Interviewer: The target is a putative bacterial transcriptional regulator. What chemical problem does this site pose for an antibody?

Designer: Its helices and loops mix both charges with a few greasy side chains, so a binder must cover the nonpolar spots without stranding polar groups. All the structures and binding changes here are a model's predictions, not observations.

Interviewer: The target sequence is: MIKCHLSRLMGERKLKIIDVARGSGVPRHMVAKLYYETAKRIDLETIDRLCRFFNCQVGDLFEYIPEKHTDKQDETNQR

The starting antibody Fv is: VH: EVKLEESGGGLVQPGGSMKLSCVASGIAFEFKGMSWVRQSPEKGLEWVAEIKSKPQDYATHYAASVKGRFTISRDDSKSSVYLQMNNLRPEDTGIYYCTTGGGGDNVLGYWGQGTSLTVSS VL: DIVLTQSPASLAVSLGQRATISCRASESVKKDNINRMNWFQQRPGQPPKLLIYAASRLFSGVPARFSGSGSGTDFSLNIHPMEEDDTAMYFCQQSYKLPLTFGGGTKLEIK

Predicted starting complex, target first:
């Protein structure tokens, strides 16, 4: 799954959704979706604006968290 | 592009006062914390002071060596941060850099060119 | 205050080879699963320039030949391949808590 860290970045700086929208130029509705983690899609321009506003990399905004799978689930014979 | 330009350094006698200024451009200044860092041959790089943005109530913090003598302030309408330095000592001699965040909280991602302060009799 | 100890104090590396600089913190700088250790380059007569933050993340505009690693208290900066323009002072800096502190620096030059 993809974890969005916008709420943490905002919390560290005590920024409100409207502060980020104003400072980054990202529409308030989109900032809210990222804050509440309900967004399913994001365009590259939004990512660019947020990275510029926070002076960070994409990996600071989003983190890929693999599902927990064990290598021992492989019961197939080798060949 | 982010630019930070310091000014106001120079030569001053011990016990004297000096005010440094830094003008920022290319950032949403009203939402950014600002800091001063100094550098000397004897002590290397030293964080001096910070001032938070308006959402954090402009909170200020100081290094122990300057607390009570230095005052950091900002004017968001001018995209400027200031460092008022009183009761200056020879150990305050150095290059003073204006910095702002980048990469994360308390990460000093952008720096000005620095302004030189010499405290000598 | 968190003391950052860099080693070596000086390092000479042949062009094209690997340079490795270490930084040890007097206490862990890891918070919220983020290692809050950063690396700076300072060329003579210039301000410090951020290279690496969060131990291993490249800052904007920094070449991929710079890399960082480590966790908790022990951190390294790697430069590979070494180029002439990499002759500079290198500093680690912790962003874990105030006061922010810097390592003493490592002078890196071409051998």
């Amino acid at each position: 799954m993809i974890k969005c860290h916008l709420s943490r970045l905002m919390g560290e700086r005590k920024l409100k959704i409207i502060d980020v929208a104003r400072g980054s130029g990202v529409p308030r509705h989109m900032v809210a979706k990222l804050y509440y983690e309900t967004a399913k899609r994001i365009d590259l321009e939004t990512i660019d604006r947020l990275c510029r506003f926070f002076n960070c990399q994409v990996g600071d905004l989003f983190e890929y968290i693999p599902e927990k799978h064990t290598d021992k689930q492989d019961e197939t014979n080798q060949r | 592009e982010v630019k930070l330009e310091e000014s106001g350094g120079g030569l001053v006698q011990p016990g004297g006062s000096m005010k440094l200024s830094c003008v920022a451009s290319g950032i949403a200044f009203e939402f950014k914390g600002m800091s001063w860092v100094r550098q000397s041959p004897e002590k290397g790089l030293e964080w001096v002071a910070e001032i938070k943005s308006k959402p954090q109530d402009y909170a200020t913090h100081y290094a122990a060596s300057v607390k009570g003598r230095f005052t950091i302030s900002r004017d968001d309408s001018k995209s400027s941060v200031y460092l008022q330095m009183n009761n200056l000592r020879p150990e305050d001699t150095g290059i003073y850099y204006c910095t702002t965040g980048g990469g994360g909280d308390n990460v000093l991602g952008y720096w000005g060119q620095g302004t030189s302060l010499t405290v000598s009799s | 205050d968190i003391v950052l100890t860099q080693s070596p104090a000086s390092l000479a590396v042949s062009l094209g080879q690997r340079a490795t600089i270490s930084c040890r913190a007097s206490e862990s700088v890891k918070k919220d699963n983020i290692n809050r250790m950063n690396w700076f380059q300072q060329r003579p007569g210039q301000p410090p320039k951020l290279l690496i933050y969060a131990a291993s993340r490249l800052f904007s505009g920094v070449p991929a030949r710079f890399s960082g690693s480590g966790s908790g208290t022990d951190f390294s900066l790697n430069i590979h391949p070494m180029e002439e323009d990499d002759t500079a002072m290198y500093f680690c800096q912790q962003s874990y808590k105030l006061p922010l502190t810097f390592g003493g620096g490592t002078k890196l030059e071409i051998k």

Numbering runs sequentially along each chain. HC and LC mark the binder's heavy and light chains, and unmarked residues are the target's.

True or false: methionine in place of HC Ala28, tyrosine in place of HC Gln56 and lysine in place of HC Gly103 would boost affinity.

Designer: False; predicted affinity goes down. Originally, CDR-H1's alanine meets Gly23 and Phe53, CDR-H2's glutamine lies against Arg13 and Lys14, and CDR-H3's glycine hydrogen-bonds to Asn55, backbone to backbone. All three replacements are larger and may crowd the site, but there is no reliable pose to check.

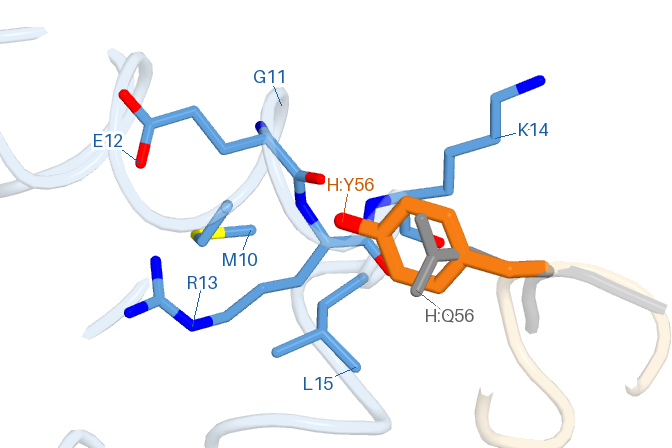
Tyrosine in place of HC Gln56, overlaid on the earlier pose near Arg13, Lys14 and Leu15, with the old side chain gray, the new orange and the target blue. Here and below, any dashes link polar atoms that lie close in one sampled model; the text goes by what most predictions agree on, which may be fewer bonds.

Interviewer: So if I introduce glutamate in place of HC Gly104, does binding go down?

Designer: No, it holds roughly steady in the model. This CDR-H3 glycine grazes Arg13, and glutamate finds no lasting partner. New contacts elsewhere, including HC Asp105 with Glu12 and Arg13, may offset two lost backbone bonds to Asn55. The starting design stays.

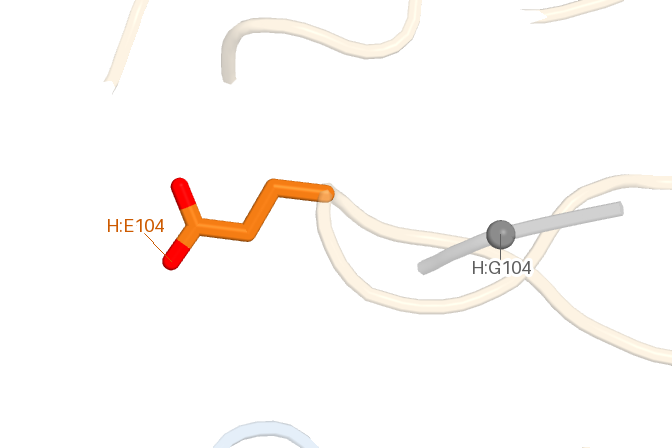
Glutamate in place of HC Gly104, with the old binder overlaid on the new pose and no target residue close enough to draw.

Interviewer: What happens with asparagine in place of HC Gln56 and threonine in place of LC Ile34?

Designer: Predicted affinity falls. The shorter amide may not reach Arg13 and Lys14, while the CDR-L1 isoleucine only brushes Arg8 to begin with. An uncertain pose leaves the cause open.

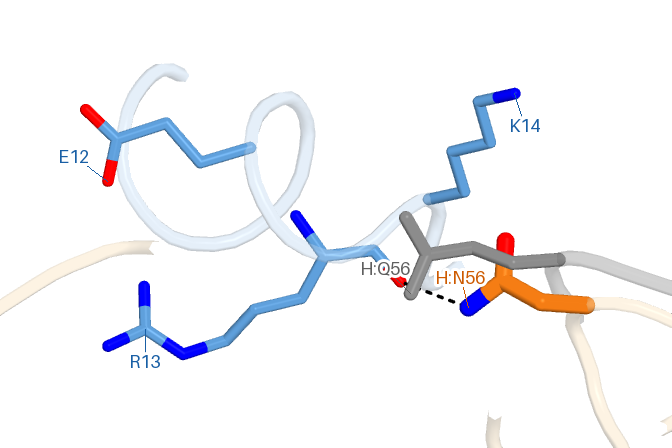
Asparagine in place of HC Gln56, beside Glu12, Arg13 and Lys14.

Interviewer: True or false: alanine in place of HC Pro55 and glycine in place of LC Ser60 would boost affinity.

Designer: True, predicted affinity goes up, making this the current lead. CDR-H2's proline rests on Leu15, whereas alanine only skims Arg13, Lys14 and Leu15. The CDR-L2 position grazes Gln57 either way. Contacts don't explain the gain, though both mutations allow more backbone freedom.

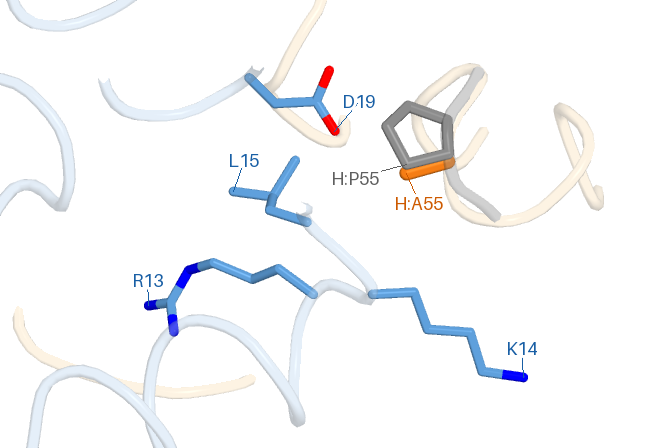
Alanine in place of HC Pro55, near Arg13, Lys14, Leu15 and Asp19.

Interviewer: If I introduce histidine in place of HC Ala28 and asparagine in place of LC Arg57, does binding go down?

Designer: Yes, the prediction drops sharply, with no trustworthy pose. The CDR-L2 arginine salt-bridges Asp60 and hydrogen-bonds to Gly59's backbone. Neutral asparagine cannot replace that charge, and histidine may fit poorly against Gly23 and Phe53.

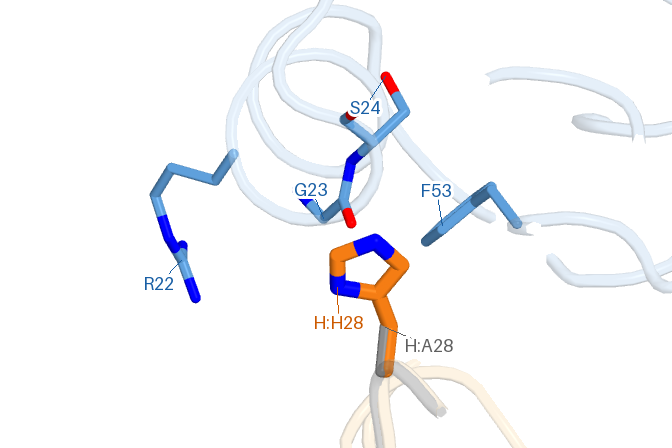
Histidine in place of HC Ala28, overlaid on the earlier pose near Gly23 and Phe53.

Interviewer: What happens with proline in place of HC Ala28, phenylalanine in place of HC Tyr110 and tryptophan in place of LC Phe59?

Designer: Predicted affinity rises, and all three carry forward. Proline keeps Phe53 but leaves Gly23, and the CDR-H3 ring still meets Asn55 without its hydroxyl. In CDR-L2, a glancing contact with Asn55 and Gln57 becomes tryptophan lying across both and Cys56. That broader cover may help, though this round cannot apportion credit.

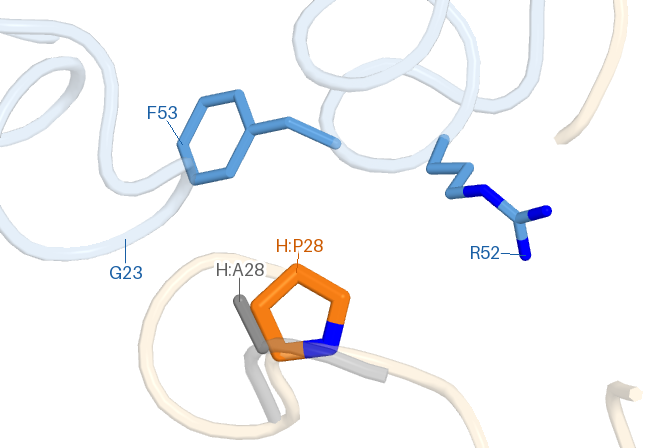
Proline in place of HC Ala28, beside Gly23, Arg52 and Phe53.

Interviewer: True or false: glutamate in place of HC Gly101 would boost affinity.

Designer: True, predicted affinity goes up greatly, and this becomes the current lead. The CDR-H3 position keeps its backbone hydrogen bond to Asn55 and adds a salt bridge to Arg13. Since this is the only mutation, that charge pairing is the likely reason.

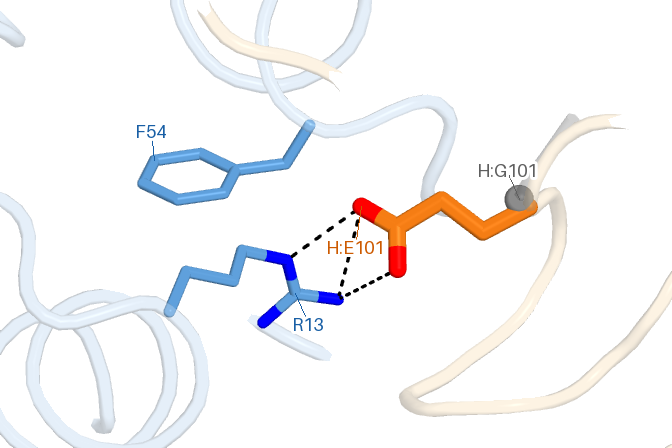
Glutamate in place of HC Gly101, with Arg13 and Phe54.

Interviewer: If I introduce arginine in place of HC Gly102, tryptophan in place of LC Ile34 and histidine in place of LC Arg57, does binding go down?

Designer: Yes, steeply in the model, and the pose is unresolved. Bulky residues replace light contacts with Asn55 in CDR-H3 and Arg8 in CDR-L1. Histidine, shorter and mostly neutral, probably also forfeits the Asp60 salt bridge.

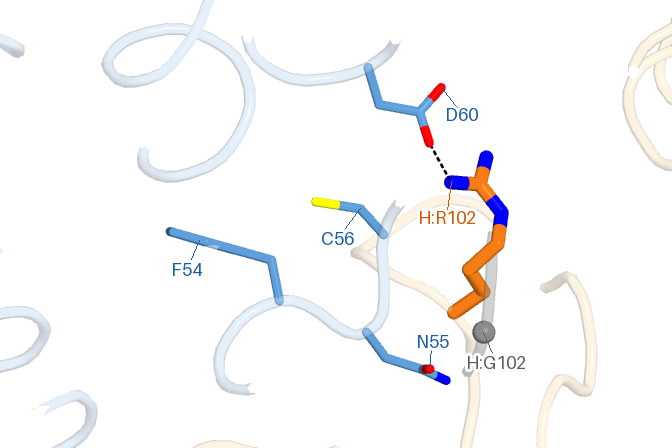
Arginine in place of HC Gly102, near Phe54, Asn55, Cys56 and Asp60.

Interviewer: What happens with aspartate in place of HC Lys32 and tryptophan in place of LC Tyr53?

Designer: Predicted affinity falls a long way. CDR-H1's lysine hydrogen-bonds to Phe53's backbone, while the framework tyrosine lies against Gln57 and Asp60 and bonds to the latter. Aspartate cannot donate a hydrogen bond, and tryptophan lacks the hydroxyl. Either could matter; no dependable pose emerges.

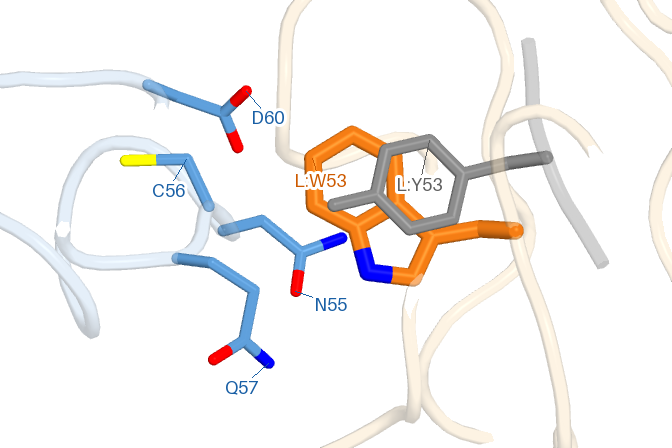
Tryptophan in place of LC Tyr53, near Gln57 and Asp60.

Interviewer: True or false: tyrosine in place of both HC Phe31 and HC Ala55, with arginine in place of LC Tyr53, would boost affinity.

Designer: False; predicted affinity goes down. CDR-H1's ring still covers Leu15, Asp19, Gly23 and Phe53, HC Tyr55 settles against Leu15 and Asp19, and both hydrogen-bond to Arg22. The arginine trades tyrosine's contacts for an Asp60 salt bridge. But HC Glu30 loses its salt bridge to Arg22, and LC Trp59 leaves Asn55. The new bonds may displace better ones.

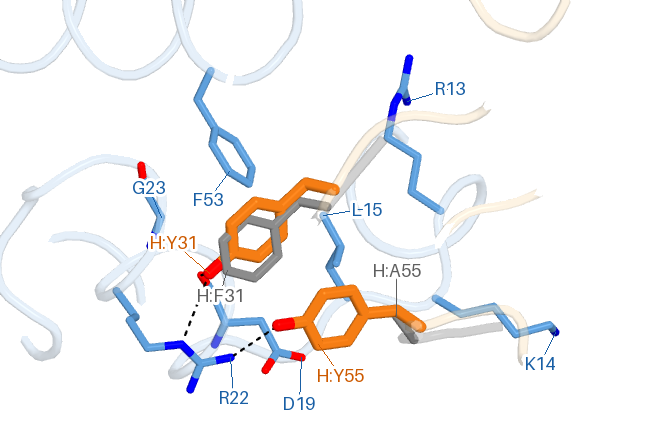
Tyrosines in place of HC Phe31 and HC Ala55, near Leu15, Asp19, Arg22 and Phe53.

Interviewer: If I introduce isoleucine in place of HC Asp105 and serine in place of LC Gly60, does binding go down?

Designer: No, it is predicted to go up, and both enter the current lead. CDR-H3's aspartate sits against the like-charged Glu12; isoleucine plausibly relieves that repulsion while touching Glu12 and Arg13. The restored serine still only grazes Gln57. Glu12 also gains a salt bridge with LC Arg36, although some light-chain packing is lost and like charges approach elsewhere.

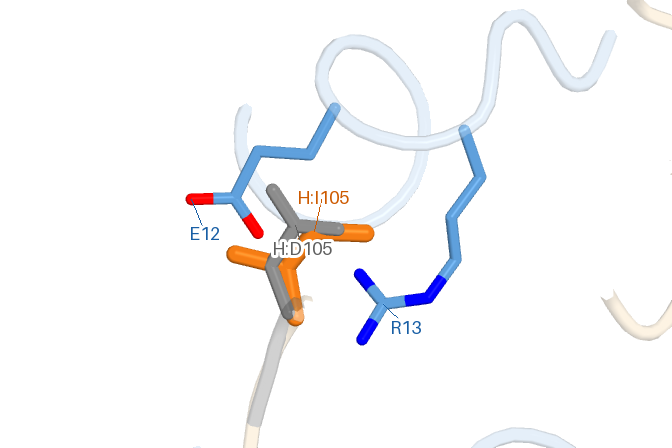
Isoleucine in place of HC Asp105, beside Glu12 and Arg13.

Interviewer: What happens with threonine in place of LC Tyr53?

Designer: Predicted affinity falls. Tyrosine hydrogen-bonds to Gln57 and Asp60, whereas threonine holds no stable contact. It has a hydroxyl too, but apparently lacks the reach.

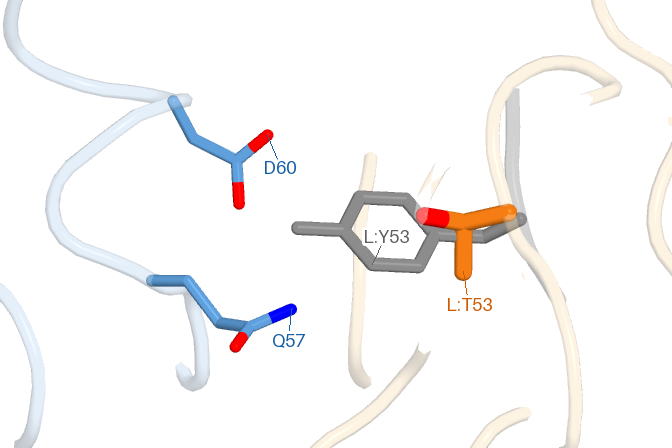
Threonine in place of LC Tyr53, with Gln57 and Asp60.

Interviewer: True or false: alanine in place of HC Gly104 and tyrosine in place of LC Arg36 would boost affinity.

Designer: False; predicted affinity plunges. CDR-L1's arginine, though near the like-charged Arg8, salt-bridges Glu12; tyrosine engages neither. Alanine meets Asp60 where glycine brushed Arg13, and CDR-H3 gains hydrogen bonds but loses HC Glu101's salt bridge and HC Ile105's packing. Losing two charge pairs probably outweighs the gains.

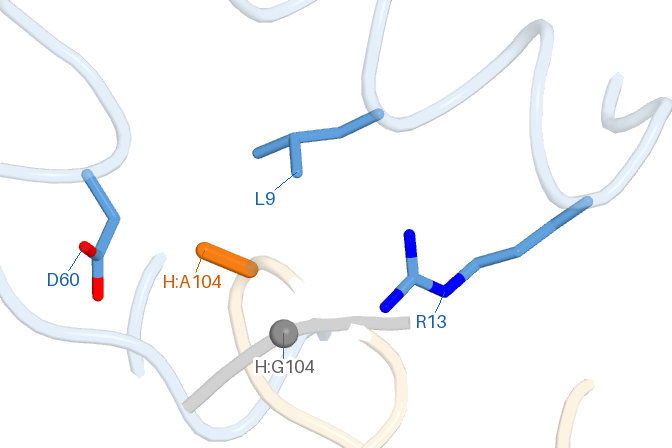
Alanine in place of HC Gly104, near Leu9, Arg13 and Asp60.

Interviewer: If I introduce glycine in place of HC Glu101 and tyrosine in place of HC Phe110, does binding go down?

Designer: Yes, it drops heavily in the model. These reversions remove the Arg13 salt bridge and weaken the ring's contact with Asn55. The pose shifts, breaking HC Gly103's backbone bond and LC Arg36's salt bridge. That fits glutamate acting as an anchor.

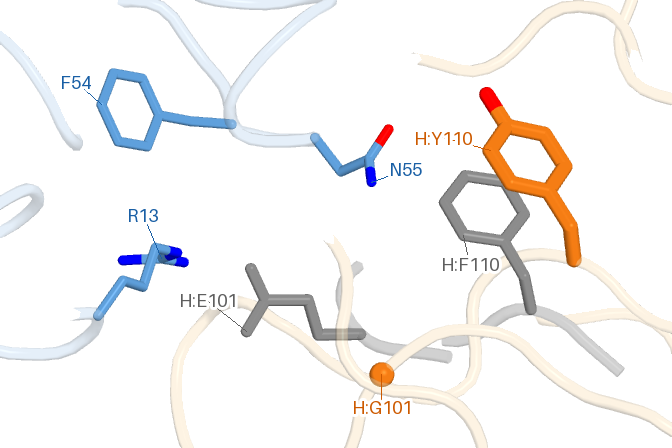
Glycine in place of HC Glu101 and tyrosine in place of HC Phe110, near Arg13, Phe54 and Asn55.

Interviewer: What happens with aspartate in place of HC Pro28, glutamate in place of LC Ile34 and valine in place of LC Arg57?

Designer: Predicted affinity falls markedly. Aspartate still touches Phe53, but puts charge against a nonpolar ring. Glutamate fails to pair with Arg8, which isoleucine brushed, and valine loses the Asp60 salt bridge. That loss is a plausible cause, though not isolated.

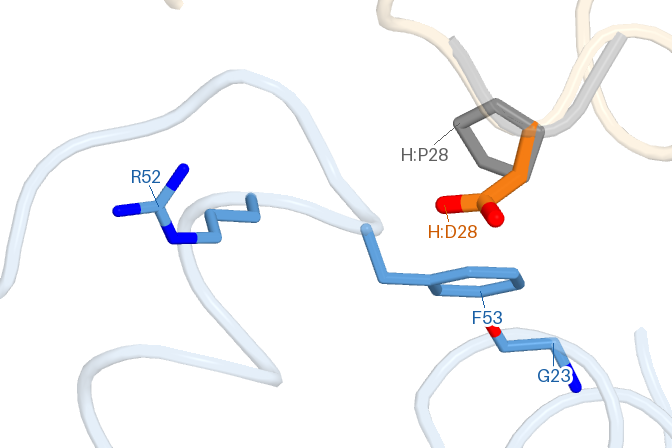
Aspartate in place of HC Pro28, beside Gly23, Arg52 and Phe53.

Interviewer: True or false: histidine in place of HC Gln56, leucine in place of HC Ile105 and valine in place of HC Phe110 would boost affinity.

Designer: False; predicted affinity goes far down. These mutations reshape side chains that fit against Glu12, Arg13, Lys14 and Asn55. Without a credible pose, I cannot say which matters.

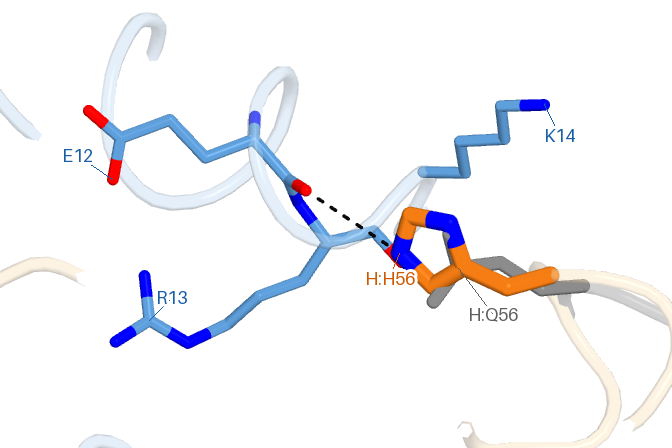
Histidine in place of HC Gln56, near Glu12, Arg13 and Lys14.

Interviewer: Which design comes out best?

Designer: The one from the round introducing HC Ile105, predicted to bind far better than the start, with a confident interface. It also carries HC Pro28, Ala55, Glu101 and Phe110, and LC Trp59.

Its sequence is: VH: EVKLEESGGGLVQPGGSMKLSCVASGIPFEFKGMSWVRQSPEKGLEWVAEIKSKAQDYATHYAASVKGRFTISRDDSKSSVYLQMNNLRPEDTGIYYCTTEGGGINVLGFWGQGTSLTVSS VL: DIVLTQSPASLAVSLGQRATISCRASESVKKDNINRMNWFQQRPGQPPKLLIYAASRLWSGVPARFSGSGSGTDFSLNIHPMEEDDTAMYFCQQSYKLPLTFGGGTKLEIK

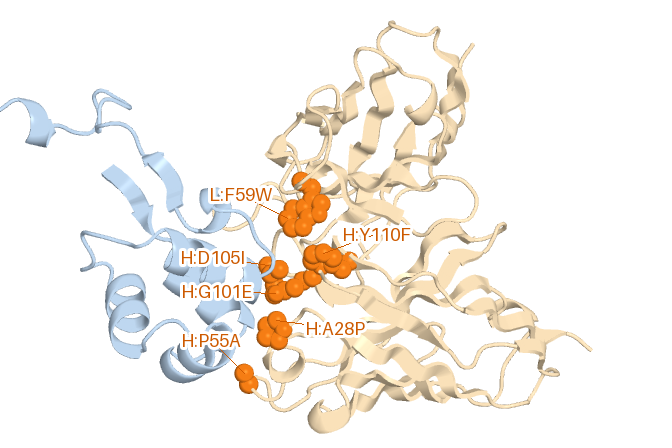
The final complex, with the target pale blue, the binder pale orange and side chains that differ from the start as orange spheres.

Interviewer: What does this target want from a binder?

Designer: The predictions most clearly favor an acid at HC 101 for Arg13 and tyrosine's long reach at LC 53 for Gln57 and Asp60, each supported by a single mutation. Grouped mutations suggest keeping arginines at LC 57 and LC 36 for Asp60 and Glu12, and HC Glu30 paired with Arg22.

Around those, the favored design sets nonpolar HC Pro28 and Phe31 against Phe53, HC Ile105 beside Glu12, and aromatic HC Phe110 and LC Trp59 against Asn55 and Gln57. It keeps HC Gln56 along Arg13 and Lys14, with HC Lys32 and Gly103 bonding to the target's backbone. The predictions argue against an acid pressed against Glu12, probably against bulk at HC 28, 102 and 103, and against adding hydrogen bonds at the expense of existing salt bridges.